Q: The target is Sigma-70, region 4, from Methanotrichaceae, with this sequence: MLPPFIYRGDSFQGITSEPESALKDAILLRLRLISGFNAEEKFPRIDARVSIGVGEIDRLPDEGYRLGDVGEMNGEAFEYSGLQLDRIKNERRNLAVKTPWEETNQELEIHCKMIDRLIDRWTKKKCEAVMYRLEGRTLKEIGEMLNIDGSAVHYRLAQTDYEIVELIIQRYSDVIRNKAEMCGSDEDPGFR

The starting design is a 64-residue minibinder: MFEVYDGEIDYEGEISEDVKKKILSVIREQAEAQEDILYIAEYVANGKILELDVRKNFGEDYRR

How does it sit on the target?

A: Its first strand pairs with target strands on both sides, along D10 to T16 and D47 to G55. Its helix lies against target L29, L33 and F37, and its second strand runs beside target I15. All structures and binding outcomes here are computed predictions, not measurements.

Q: Taking that design as the reference, does the I23L candidate hold the target more tightly?

A: Seemingly not; its predicted grip loosens. In the binder's helix, I23 touches target F37 and I46. Leucine keeps only I46, and binder I9 loses target F12. Isoleucine's branching probably fits this hydrophobic patch better, and I23 stays.

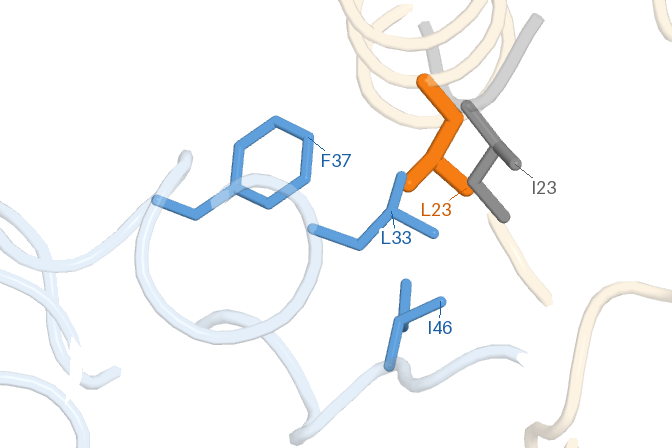
I23L beside target L33, F37 and I46, with the old side chain gray, the new one orange and target residues blue. The close-ups each come from a single predicted structure, whose polar contacts are dashed; the text follows the consensus of the predictions, so the two can differ.

Q: What would you expect from the mutation D53R?

A: Expect much stronger binding, probably. D53, on the binder's third strand, has no steady target contact, whereas arginine hydrogen-bonds to the backbone of target Y65. Binder Y5 also gains target T16 and A22. The longer reach seems to outweigh the like charge of nearby target R66. This candidate becomes the reference.

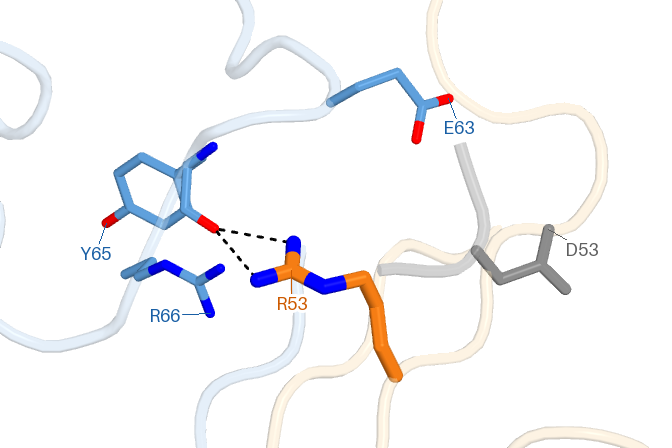
D53R near target E63, Y65 and R66, with the old binder laid onto the new pose.

Q: Is Q30S an upgrade over that reference?

A: No, it's a large predicted downgrade. Serine at this helix position keeps the hydrogen bond to target R32 but no longer reaches L28 and L29. The binder's second strand also loses contact with target Y65 and L67. Glutamine's length apparently matters beyond its hydrogen bond, and Q30 stays.

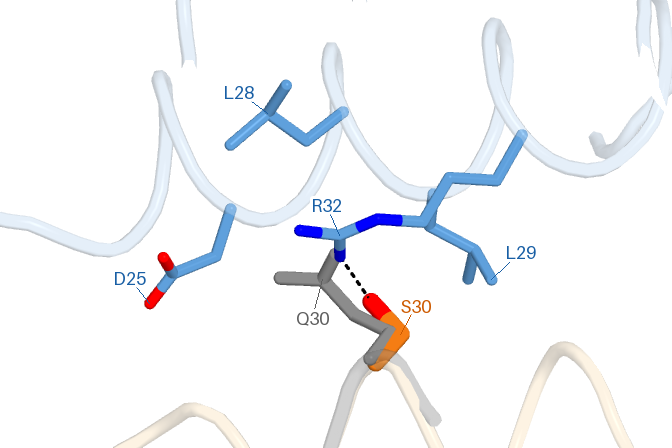
Q30S with target D25, L28, L29 and R32.

Q: Does the V44E candidate hold on more tightly?

A: Seemingly not; its modelled grip stays similar, so the reference stands. On the second strand, valine rests against target G9 and shares a backbone hydrogen bond with it. Glutamate only grazes G9, which suggests that this contact contributes little.

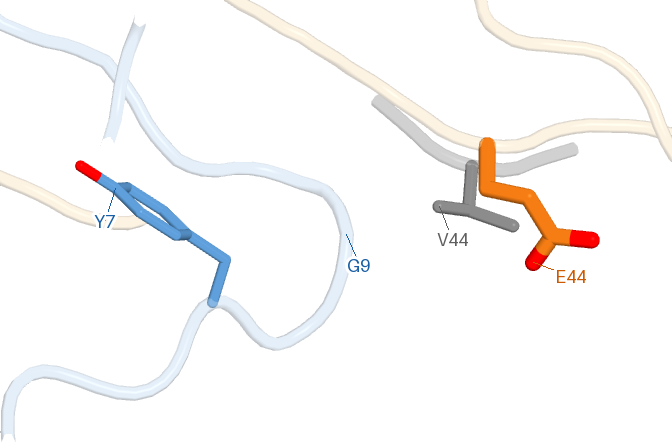
V44E near target Y7 and G9.

Q: What should happen with V26L?

A: Expect roughly unchanged binding. Valine in the binder's helix meets target R32 and L33, and the longer leucine adds G36 and F37. Meanwhile, the backbone of binder D6 loses its hydrogen bond to target S81. The wider contact brings no evident net gain, so this candidate is set aside.

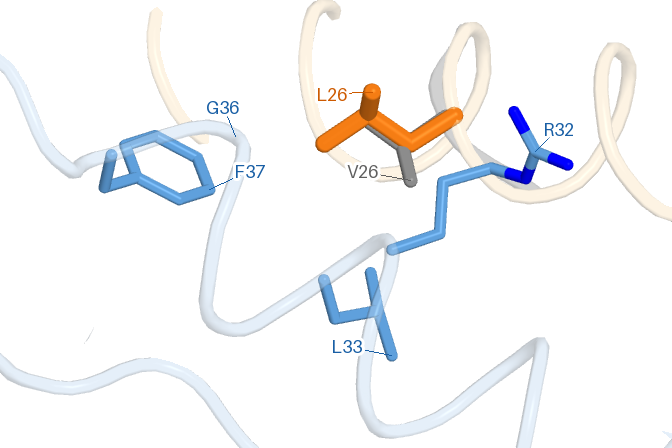
V26L against target R32, L33, G36 and F37.

Q: Is G7I together with Y39Q an upgrade?

A: No, the pair is predicted to be far worse and is dropped. On the first strand, isoleucine keeps glycine's backbone bond to target F12 and adds contact with F12, L29 and V50. On the second, glutamine gives up tyrosine's place against target F12, Q13 and G14, hardly brushing L2 and P3. The pose shifts too. Crowding at position 7 or loss of the ring could be responsible, but this candidate cannot separate them.

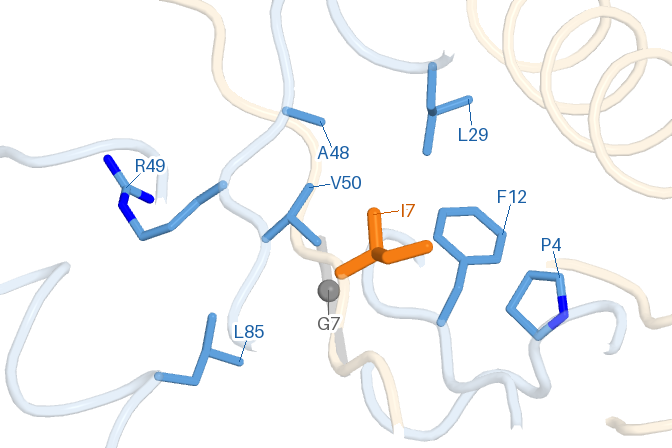
G7I among target residues including F12, L29 and V50.

Q: Does Q34K tighten the hold?

A: Seemingly not; the computed grip loosens, so Q34 stays. This binder loop residue hydrogen-bonds to target D25. Lysine makes a salt bridge there and a hydrogen bond to target S21, but binder Q30 loses its bond to target R32, and binder I37 leaves target G14 and I15. The attractive charge pair may come at its neighbours' expense.

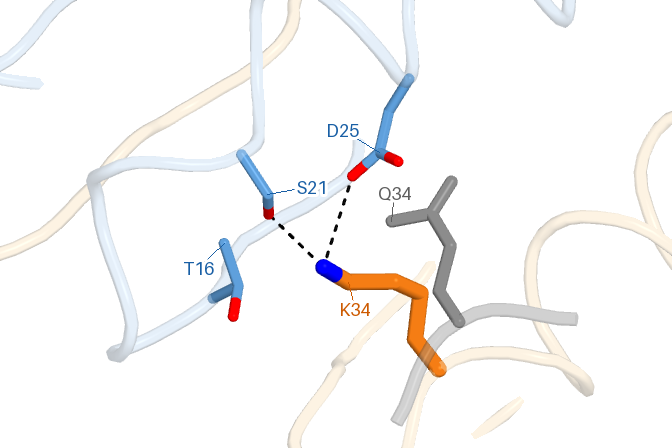
Q34K with target T16, S21 and D25.

Q: What would you expect from E3V combined with V26L?

A: Expect stronger binding, probably. On the first strand, valine gives up glutamate's hydrogen bonds to target A22 and Y172, keeps the backbone pairing with T16, and gains the hydrophobic I52 and V54. Leucine again reaches target G36 and F37. Since V26L alone changes little, the gain likely comes from valine suiting its nonpolar surroundings, though the mutations might cooperate. Both enter the reference.

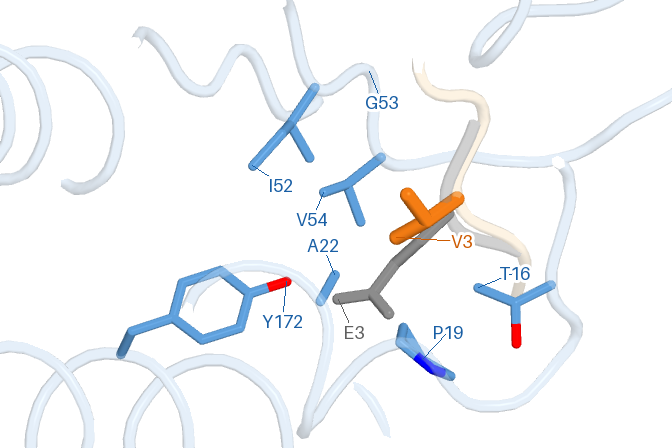
E3V among target residues including T16, P19, A22, I52, V54 and Y172.

Q: Is Y5F with I37V an upgrade over the new reference?

A: No, it's a sideways move in the predictions, and neither is kept. On the first strand, phenylalanine meets the same target residues as tyrosine, including A22, V50 and I52, so the hydroxyl looks dispensable. On the second, shortening residue 37 trades target G14 for T16.

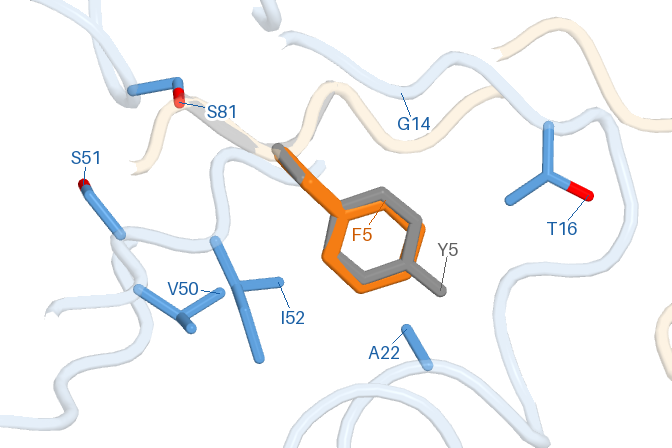
Y5F among target residues including G14, T16, A22, V50 and I52.

Q: Does the E35F candidate grip more tightly?

A: Seemingly not; its predicted grip loosens greatly, and E35 stays. This binder loop glutamate sits near the like-charged target E18, while phenylalanine touches target G14 instead. That local exchange doesn't explain the drop. However, binder V3 loses target I52 and V54, and binder V4 loses target I15, so the ring may indirectly unsettle the first strand.

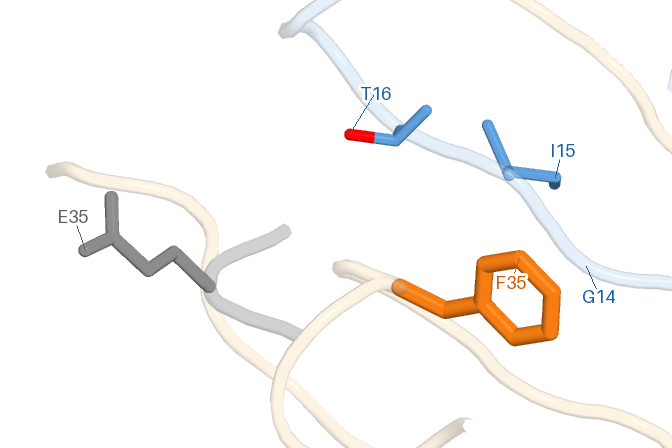
E35F near target G14, I15 and T16, with the old binder laid onto the new pose.

Q: What would Y39L do?

A: Expect about the same binding, leaving the reference as it is. Tyrosine on the second strand covers target F12, Q13 and G14. Leucine retains just G14, while binder E42 gains a backbone bond to target S11. An aromatic ring here seems unnecessary, at least when a hydrophobic side chain replaces it.

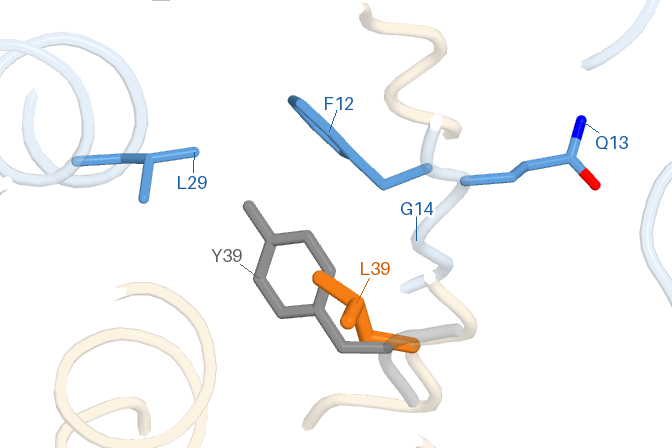
Y39L with target F12, Q13, G14 and L29.

Q: Is R55Y an upgrade?

A: No, it's modelled as a sideways move, so R55 stays. This third-strand arginine forms a salt bridge with target E63, whereas tyrosine leans against target D62 and E63. The ring's surface contact may roughly make up for the lost charge pair.

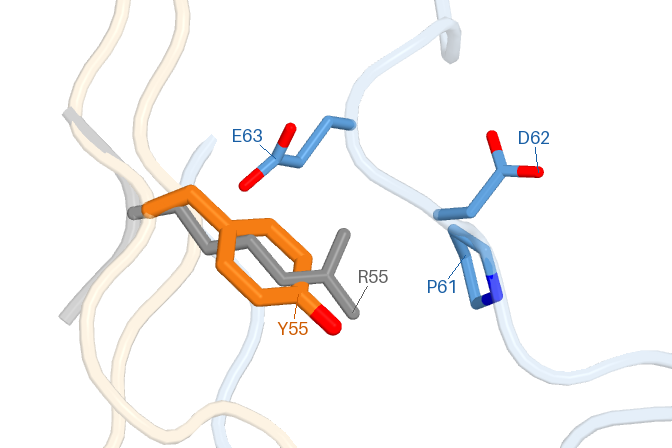
R55Y beside target P61, D62 and E63.

Q: Does the Y43L candidate hold the target more firmly?

A: Seemingly yes; predicted binding improves, and it becomes the reference. Tyrosine on the second strand touches target G9, D10 and S11, and leucine only D10. Yet binder E42 gains backbone pairing with target S11, binder E8 meets that same serine, and binder I15 reaches target I46. The smaller side chain may let its neighbours settle, although the binder's backbone loses hydrogen bonds to target S81.

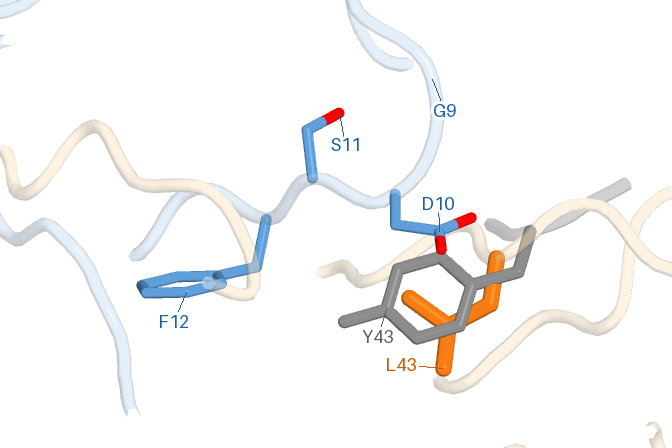
Y43L with target G9, D10, S11 and F12.

Q: What would you expect from M1T?

A: Expect little change in binding. At the binder's tip, methionine touches target P19, V54, W101 and A180. Threonine keeps only P19 of these and, like methionine, hydrogen-bonds to target E56. The long hydrophobic side chain apparently adds little, and the mutation is not carried forward.

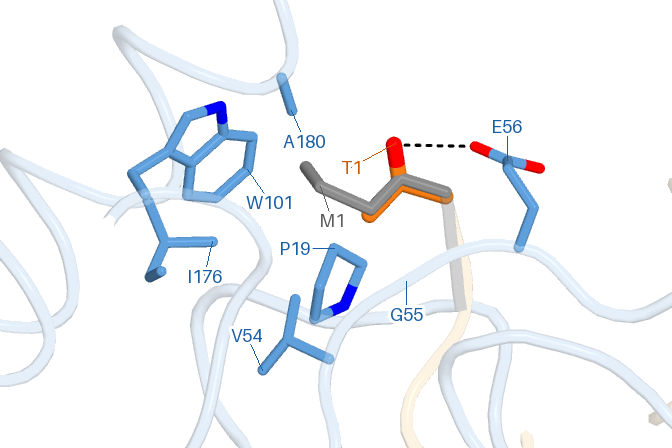
M1T near target residues including P19, V54, E56, W101 and A180.

Q: Is E8Q an upgrade over the reference?

A: No, it's a predicted sideways move, and E8 stays. This first-strand glutamate forms salt bridges with target R49 and K89. Glutamine loses them but hydrogen-bonds to R49 and preserves the backbone pairing, while the binder's backbone bonds to target S81 return. The charge itself looks optional.

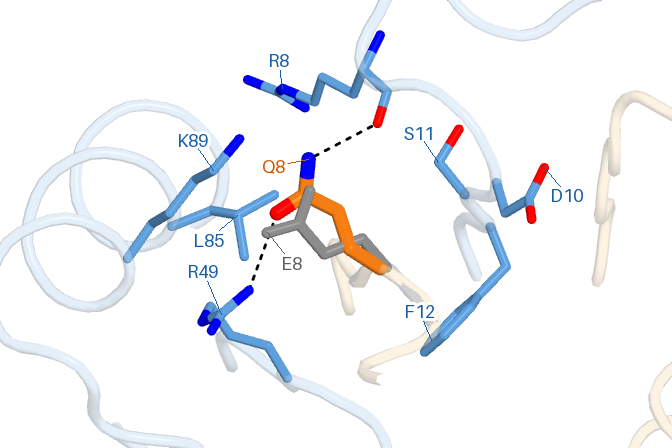
E8Q among target residues including S11, R49 and K89.

Q: Does D10E in the binder give a tighter hold?

A: Seemingly not; the computed grip stays similar, and the reference stands. At the end of the first strand, either acid pairs with the backbone of target D47, forms a salt bridge with R49 and hydrogen-bonds to N94. Glutamate also comes near the like charge of target D47, so its extra length appears to offer no advantage.

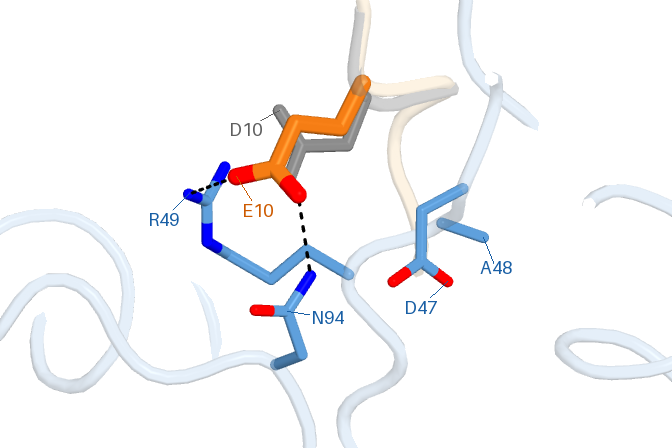
Binder D10E with target D47, A48, R49 and N94.

Q: Which candidate comes out best overall?

A: The one carrying E3V, V26L, Y43L and D53R. It is predicted to bind far better than the start, and its interface is modelled with confidence.

Its sequence is: MFVVYDGEIDYEGEISEDVKKKILSLIREQAEAQEDILYIAELVANGKILELRVRKNFGEDYRR

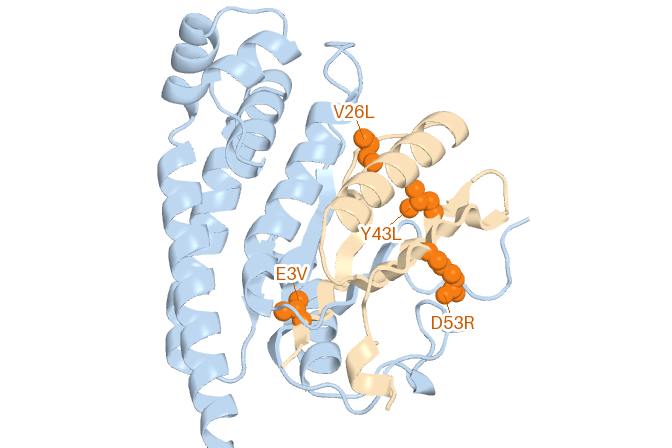
The whole final complex, with the target pale blue, the binder pale orange and side chains that differ from the start as orange spheres.

Q: So what does this target want from a binder?

A: The predictions favor a first strand, binder residues 2 to 10, that pairs with the target's backbone on both sides and offers hydrophobic side chains at F2, V3, V4 and Y5. Valine seems preferable to glutamate at position 3. In the binder's helix, they favor isoleucine at 23 against target F37 and I46, and glutamine at 30, long enough to meet target L28 and L29 while bonding to R32. They also prefer leucine to tyrosine at binder position 43, and strongly favor arginine at 53, reaching the backbone of target Y65.

Binder positions 1, 5, 8, 10, 26, 37, 44 and 55 appear to tolerate the mutations tried, as does 39 with leucine. The predictions argue against leucine at 23, serine at 30, lysine at 34, phenylalanine at 35, and G7I combined with Y39Q. In the loop at 34 and 35 especially, they suggest avoiding side chains that gain a local contact while disturbing the binder's strands or helix.